# Editing a minibinder against a Mya arenaria C-type lectin

The target is C-type lectin domain family 10 member A-like, from Mya arenaria.

Target sequence: MKGEILIIGLFLVSLPDTSLATDCPDGWMAYNASCYLFAHDSMHYVEAEKFCEHLHSHLVRIDTQEESIFLSSFLADIKDPYHWIGLTDDVIEGQWKWHDTDQVATFTNWWTGQPDGLRNANCVIIHAALQYKWTDQGCQESFKPLCEIAGAVIGHEVEVFG

Starting binder: MKWIVIIYFSLSPYRYRGKRIKGKTNPKYEKEVIRRLKKAVRKARKEKTFAKVEFPGVDSKEDAEAMAVIAQDWSEKNNLAAIVIIREED

The two are predicted to dock like this:
């Protein structure tokens, strides 16, 4: 039986502080100017893309080591094993591009020996059993989407929540 | 059965419309929770990363929730956003 997961967020901007704030839709987790949704239903890659798209978001793009470490740590703590990310090489084999920007990935977090191409795999997951590093997978396998959007920036007014 | 409380802090400001835990603090945990939170935030600021604190071996869900309330209150006072995970320990 899964335990309860409670996500609590609070921010304040004092008068001399010009810091910007991230605002996310209900049920989305805020981190560093992005909002993340950890979907609970597994689906094929194309369905996962459409799932995020219907939520006005995209499958996650992981651009930095800091982002990668945070997501890995959080997924491990909530025991959420496998997620599709927005990386594919289905256009040019061996050239891994982020779906939302159509840019070749410069940061990667492949598990040792990955991508291995053994199954003609063009889609990518965060793999719980491999320390939440990346492996290439067949796009017809079923995994949970991890969706991301840019958080809304609030520079003018700040609410304090209890 | 035992519970674990895991607390994350983003060191960047953010607004999150998550559910606030309602309940009582528990003086049993207050000093230790706050001490650990202070230490973790200082370390995270030095290392320019997120802060994470774990409290395993908590006797009940009620105690875990009390610890989460302490963390919420401390975070509010210190202008930090907290993400709290409460779950049964493995």
């Amino acid at each position: 039986m899964k335990g309860e997961i409670l996500i609590i967020g609070l921010f304040l901007v004092s008068l001399p502080d010009t810091s910007l704030a991230t605002d996310c839709p209900d049920g989305w987790m805020a981190y560093n100017a992005s909002c993340y949704l950890f979907a609970h239903d597994s689906m094929h890659y194309v369905e996962a893309e459409k799932f995020c798209e219907h939520l006005h978001s995209h499958l996650v793009r992981i651009d930095t080591q800091e982002e990668s470490i945070f997501l890995s740590s959080f997924l491990a703590d909530i025991k959420d094993p496998y997620h599709w990310i927005g990386l594919t090489d289905d256009v040019i084999e061996g050239q891994w591009k982020w779906h939302d920007t159509d840019q070749v990935a410069t940061f990667t977090n492949w598990w040792t020996g990955q991508p291995d191409g053994l199954r003609n795999a063009n889609c990518v997951i965060i793999h719980a059993a491999l320390q939440y590093k990346w492996t290439d997978q067949g796009c017809q396998e079923s995994f949970k989407p991890l969706c991301e959007i840019a958080g809304a920036v609030i520079g003018h007014e700040v609410e304090v929540f209890g | 059965m035992k519970w674990i409380v895991i607390i994350y802090f983003s060191l960047s400001p953010y607004r999150y419309r998550g559910k606030r835990i309602k309940g009582k603090t528990n003086p049993k945990y207050e000093k230790e929770v706050i001490r650990r939170l202070k230490k973790a935030v200082r370390k995270a600021r030095k290392e320019k990363t997120f802060a994470k604190v774990e409290f395993p071996g908590v006797d009940s869900k009620e105690d875990a929730e009390a610890m989460a309330v302490i963390a919420q209150d401390w975070s509010e006072k210190n202008n930090l956003a907290a993400i709290v995970i409460i779950r049964e320990e493995d």

All structures and binding effects here are computed rather than measured, and may be mistaken.

## 1. R20N+K52S

Q: Binder Arg20 has no steady target contact, while Lys52, on strand 2, hydrogen-bonds to target Ser73 and salt-bridges Asp77. Is weaker binding predicted for R20N+K52S?

A: Yes, much weaker binding is predicted, so the starting design remains the running best. No reliable pose emerges, perhaps because serine lacks the reach and charge to pair with target Asp77.

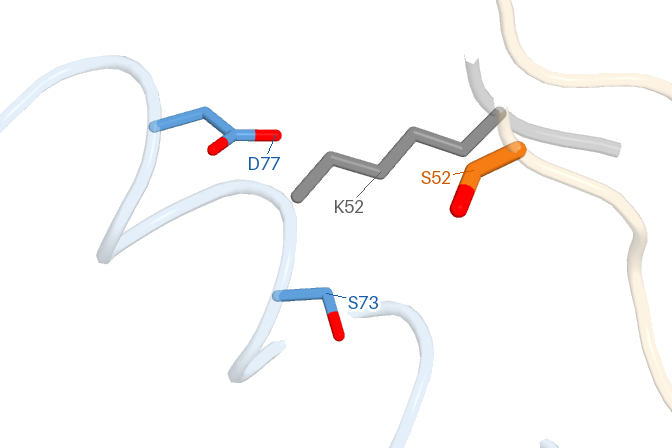
K52S beside target Ser73 and Asp77, with the old side chain gray, the new one orange and target residues blue. In every panel, a dashed line is a polar contact in that particular model; the text counts only contacts that most of the models share.

## 2. P13A+V41I+I83H

Q: Binder Pro13 grazes target Leu20 through Thr22, and Val41 has no steady partner. Binder Ile83, on strand 3, meets target Ile7, Met29 and Phe74 and bonds backbone-to-backbone with Ile8. Should I prioritize P13A+V41I+I83H?

A: No particular reason; predicted binding is about the same, and the edits are dropped. The pose shifts, and His83 keeps target Met29 and Phe74 but loses Ile7 and Ile8. Gains elsewhere, including a backbone bond from binder Ser12 to target Thr22, may compensate.

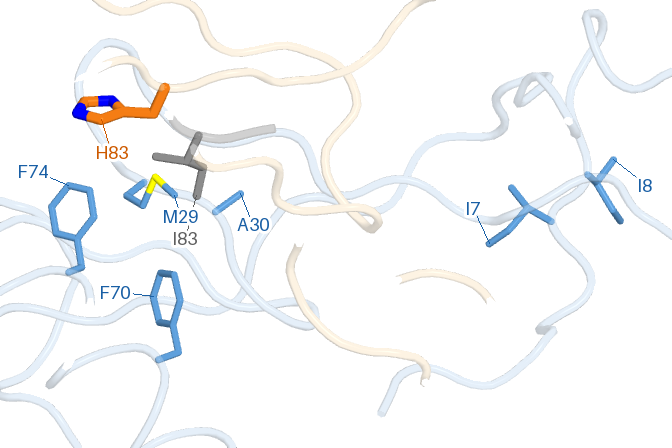
I83H among target Ile7, Ile8, Met29 and Phe74.

## 3. F50M+A82S

Q: Binder Phe50, in a loop, rests against target Ile69 and Phe70, and binder Ala82 shares a backbone hydrogen bond with target Gly9. How would you characterise F50M+A82S?

A: Very unfavourable: predicted binding suffers badly. The binder cannot be placed reliably, so contacts cannot show which edit is responsible.

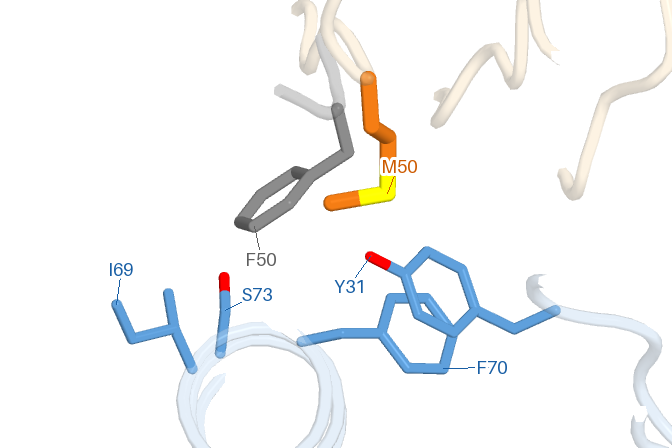
F50M near target Ile69 and Phe70.

## 4. S12D+S75A

Q: Binder loop residue Ser12 brushes target Asn32, while Ser75, on binder helix 2, has no steady contact. True or false: S12D+S75A would impair recognition?

A: True, recognition is predicted to suffer. Asp12 only skims target Asn32 and Ala33, and Ala75 still has no partner, so the contacts leave the decline unexplained.

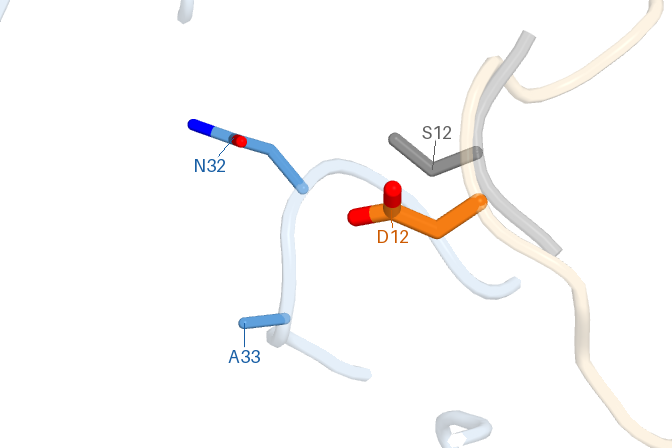
S12D beside target Asn32 and Ala33.

## 5. E76G+I85L+D90L

Q: Binder Glu76 leans on target Leu10, binder Ile85 covers target Phe74 and Ile78, and binder Asp90 salt-bridges target Lys79. Is E76G+I85L+D90L a stronger or weaker candidate?

A: Far weaker, by prediction, with no convincing pose. Glycine may loosen helix 2, and Leu90 cannot form the salt bridge, but neither effect is isolated.

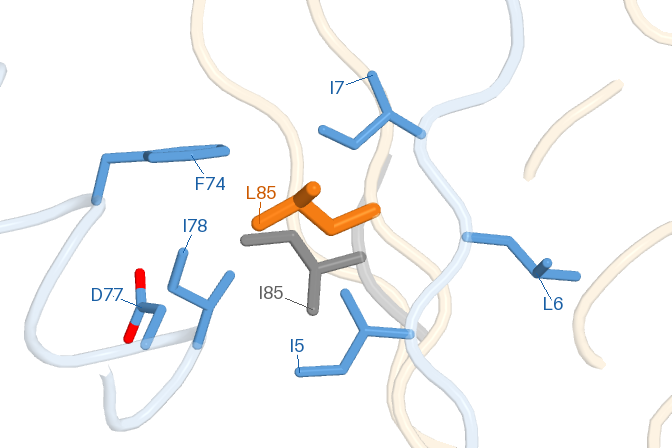
I85L near target Phe74 and Ile78.

## 6. Y16L+K52N

Q: Binder loop residue Tyr16 nestles against target Ile7 through Gly9, Trp28 and Met29, while binder Lys52 holds target Ser73 and Asp77. Is Y16L+K52N expected to bind less well than the running best?

A: Yes, far weaker binding is predicted. The pose is again uncertain with Lys52 replaced, suggesting that its charge matters, though Y16L could contribute.

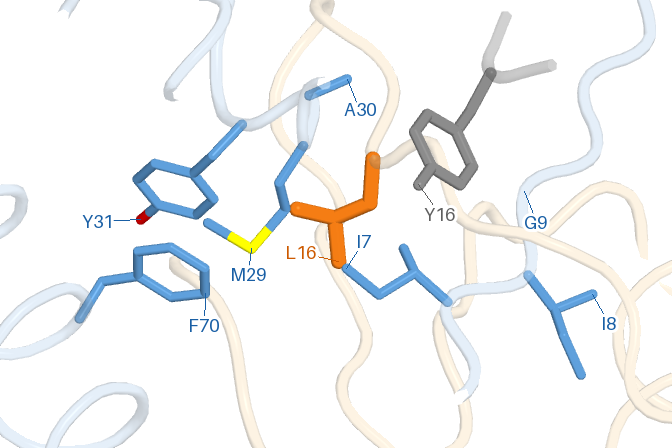
Y16L laid onto the earlier pose, near target Ile7, Ile8, Gly9 and Met29.

## 7. I21L+F50M+I86M

Q: Binder Ile21 contacts target Leu6 and Ile8, binder Phe50 meets target Ile69 and Phe70, and binder Ile86 skims target Gly3 through Leu6. Should I prioritize I21L+F50M+I86M?

A: No, predicted binding falls. Leu21 keeps its partners and Met86 settles against target Leu6, but Met50 loses Ile69. Binder Tyr8 also loses packing against target Phe70 and Ser73, so a looser fit on that helix is a plausible cause.

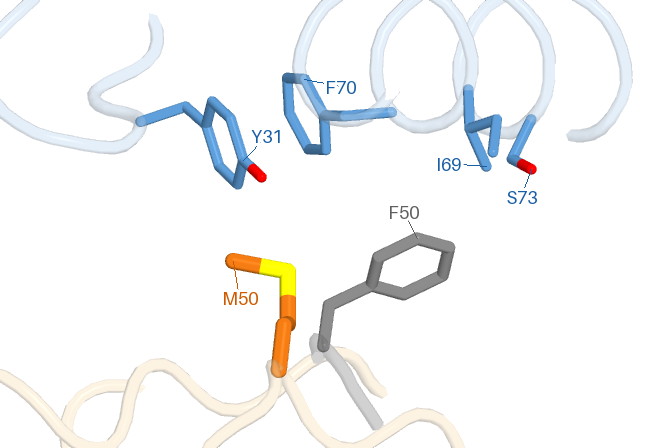
F50M with target Ile69, Phe70 and Ser73.

## 8. K52Q+D90Q

Q: Binder Lys52 and Asp90 form salt bridges with target Asp77 and Lys79, respectively. What is the effect of K52Q+D90Q?

A: Strongly unfavourable: modelled binding drops, and no dependable pose remains. Glutamine can hydrogen-bond but is neutral, which suggests polarity alone cannot replace at least one of these charges.

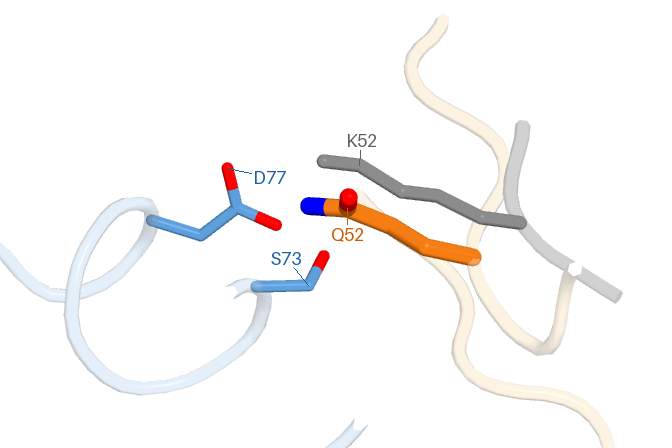
K52Q laid onto the earlier pose, beside target Ser73 and Asp77.

## 9. K52G+E76Y+N79E

Q: Binder Lys52 engages target Ser73 and Asp77, while binder Glu76 and Asn79 touch target Leu10 and Leu12, respectively. True or false: K52G+E76Y+N79E would impair recognition?

A: True, the predicted impairment is severe, and the binding mode is unresolved. Glycine removes the salt bridge and may destabilise strand 2, although the other edits could share the blame.

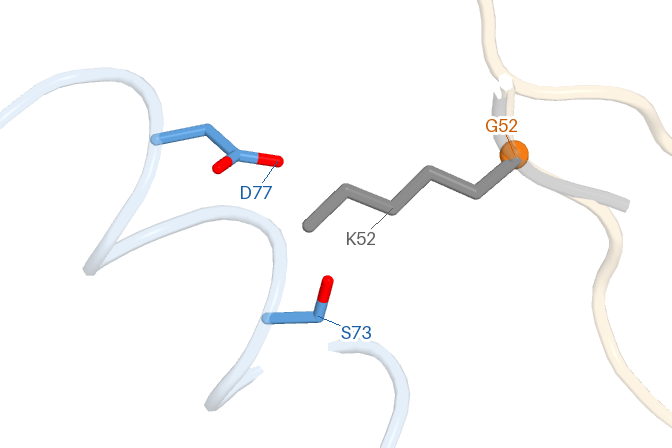
K52G laid onto the earlier pose, near target Ser73 and Asp77.

## 10. K19L+F50Y+Q72W

Q: Binder Lys19 grazes target Ile7 and Ile8, binder Phe50 sits on target Ile69 and Phe70, and binder Gln72 meets target Ile8. Is K19L+F50Y+Q72W a stronger or weaker candidate?

A: Weaker, as modelled. Tyr50 trades target Ile69 for Tyr31, and Trp72 trades target Ile8 for Leu10. Binder Tyr16 also loses Ile8, so the larger rings may disrupt useful packing.

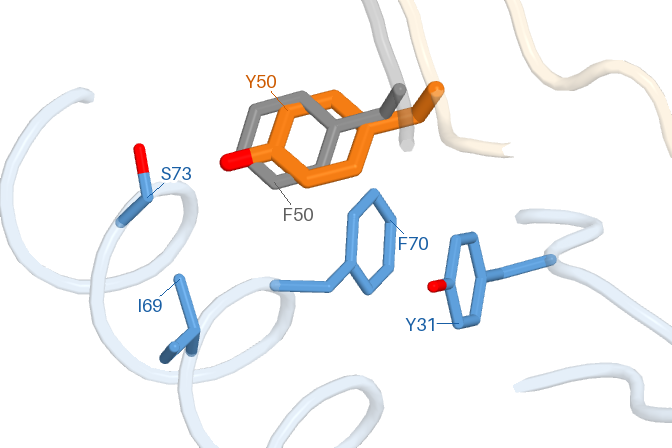
F50Y among target Tyr31, Ile69 and Phe70.

## 11. Y14V+F50V+S75A

Q: Binder loop residue Tyr14 lies against target Thr22, binder Phe50 covers target Ile69 and Phe70, and binder Ser75 lacks a steady partner. Is Y14V+F50V+S75A predicted to bind less well than the running best?

A: No, far better binding is predicted, and this variant becomes the running best. Val50 keeps both partners, while Val14 and Ala75 make only glancing contacts. Binder Ser10 and Leu11 gain hydrogen bonds to target Asn32, though binder Tyr8 loses packing against target Asp77. Smaller side chains may let the loops seat better, but no single edit can take the credit.

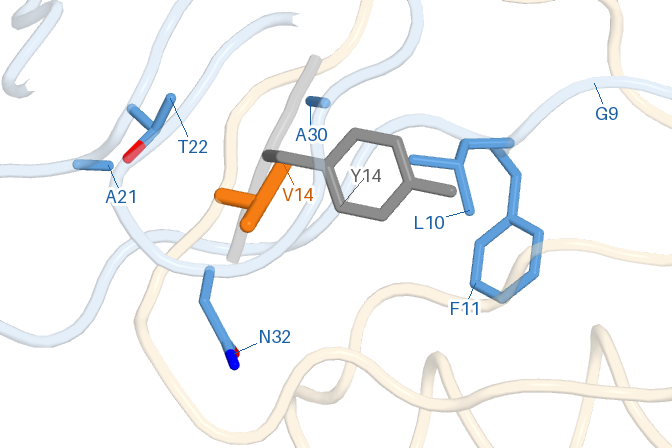
Y14V near target Leu10, Thr22, Ala30 and Asn32.

## 12. S10L+A81E

Q: Binder Ser10 now touches target Tyr31 and hydrogen-bonds to Asn32, and binder Ala81 rests on target Leu10. Should I prioritize S10L+A81E?

A: No, predicted binding falls sharply, leaving no trustworthy pose. Leucine lacks serine's hydrogen-bonding hydroxyl, and glutamate brings charge to a nonpolar contact; either could be responsible.

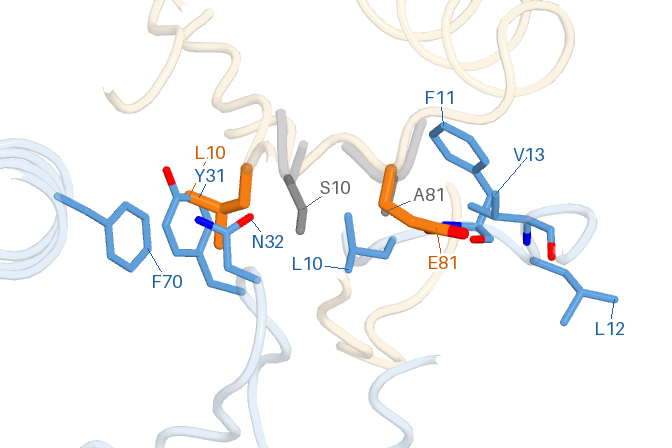
S10L+A81E laid onto the earlier pose, near target Leu10, Tyr31 and Asn32.

## 13. Q72M+A82D+I86V

Q: Binder Gln72 now has no steady contact. On binder strand 3, Ala82 brushes target Gly9 and Leu10, and Ile86 brushes target Ile5 and Leu6. How would you characterise Q72M+A82D+I86V?

A: Highly unfavourable for predicted binding, with no clear pose. Aspartate generally suits strands poorly and might disturb this one beside a greasy stretch of target, but that is conjecture.

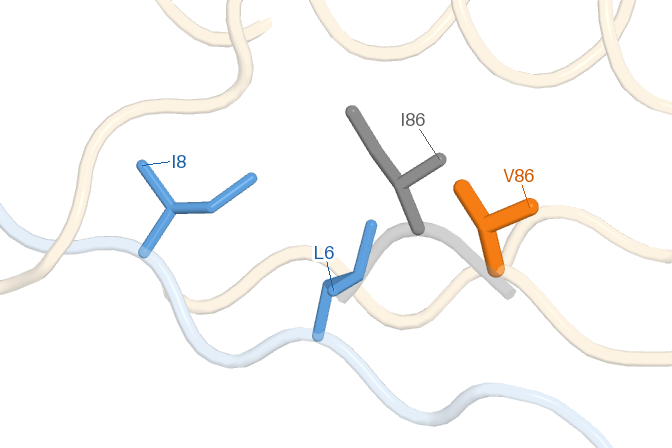
I86V beside target Leu6 and Ile8.

## 14. G18S+R20A

Q: Binder loop residues Gly18 and Arg20 both lightly contact target Leu10. True or false: G18S+R20A would impair recognition?

A: True, poorer recognition is expected. The pose shifts, neither new residue holds a contact, and binder Tyr16 loses target Leu10. The loop may depend on glycine's backbone freedom.

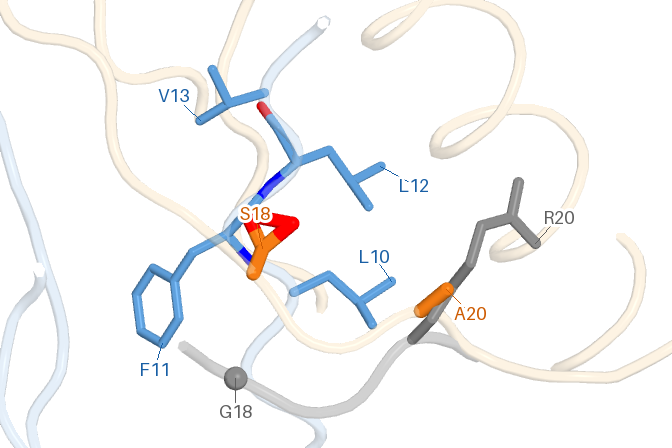
G18S+R20A near target Leu10 through Val13, with the old binder laid onto the new pose.

## 15. R17K+L80F+A82I

Q: Binder Arg17 salt-bridges target Asp23, binder Leu80 grazes target Phe11, and binder Ala82 skims target Gly9 and Leu10. Is R17K+L80F+A82I a stronger or weaker candidate?

A: Much weaker, the prediction says. Lys17 keeps the charge but loses the bridge, and binder Pro13 and Arg15 lose their backbone bonds to target Thr22. Arginine's longer, forked side chain may anchor this loop, though the added bulk elsewhere could also matter.

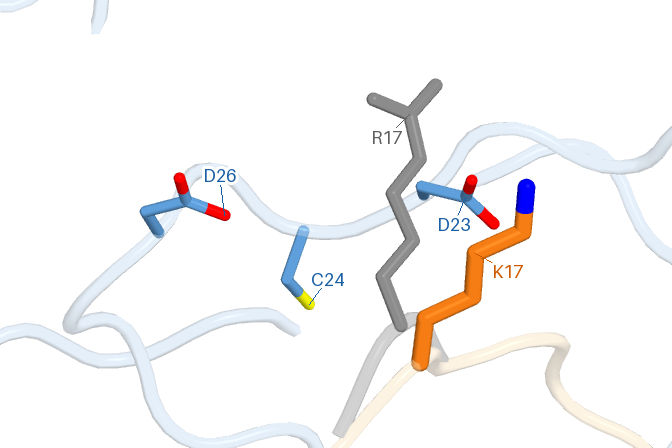
R17K near target Asp23, Cys24 and Asp26.

## 16. Y16A+N79G

Q: In the binder's loops, Tyr16 now lies against target Gly9, Leu10 and Ala30, and Asn79 just reaches target Val13. Is Y16A+N79G expected to bind less well than the running best?

A: No, better binding is predicted, and both edits are kept. Ala16 retains target Leu10, and Gly79 has no steady contact. Binder Val50 gains target Glu66, and binder Glu88 gains target Gly3. Less bulk may let the partners settle together, though the edits are not separated.

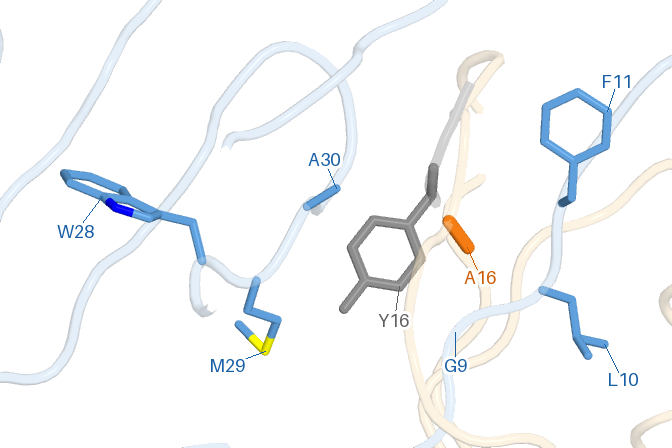
Y16A among target Gly9, Leu10 and Ala30.

## What this target wants

The overall best carries Y14V+Y16A+F50V+S75A+N79G and is predicted to bind far better than the start, with a confidently modelled interface.

Final binder: MKWIVIIYFSLSPVRARGKRIKGKTNPKYEKEVIRRLKKAVRKARKEKTVAKVEFPGVDSKEDAEAMAVIAQDWAEKNGLAAIVIIREED

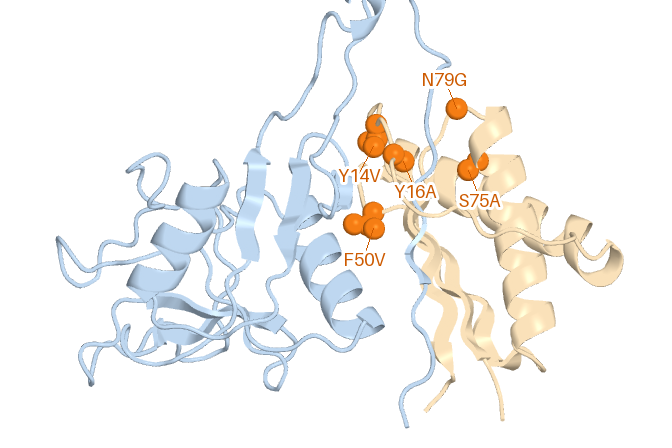
The final complex, with the target pale blue, the binder pale orange and side chains that differ from the start as orange spheres.

The predictions favor hydrophobic cover for the target helix bearing Ile69, Phe70, Phe74 and Ile78, supplied by binder Tyr8, Val50, Ile83 and Ile85. Around it they favor complementary charges: binder Lys52 with target Asp77, binder Arg17 with target Asp23 and Asp26, and binder Asp90 with target Lys79. Lys52 has the most support, since every variant replacing it fares far worse, although it is never edited alone.

They also favor a small hydrogen-bonding side chain at binder position 10, facing target Asn32, and compact residues at binder positions 14, 16 and 50. Backbone bonds complete the modelled interface, from binder Pro13 and Arg15 to target Thr22 and from binder Val84 to target Ile8.

The predictions argue against neutralising the salt bridges, putting methionine or tyrosine at binder position 50, or replacing binder Ala82 with serine, aspartate or isoleucine. Each of these lessons is inferred from edits made in combination.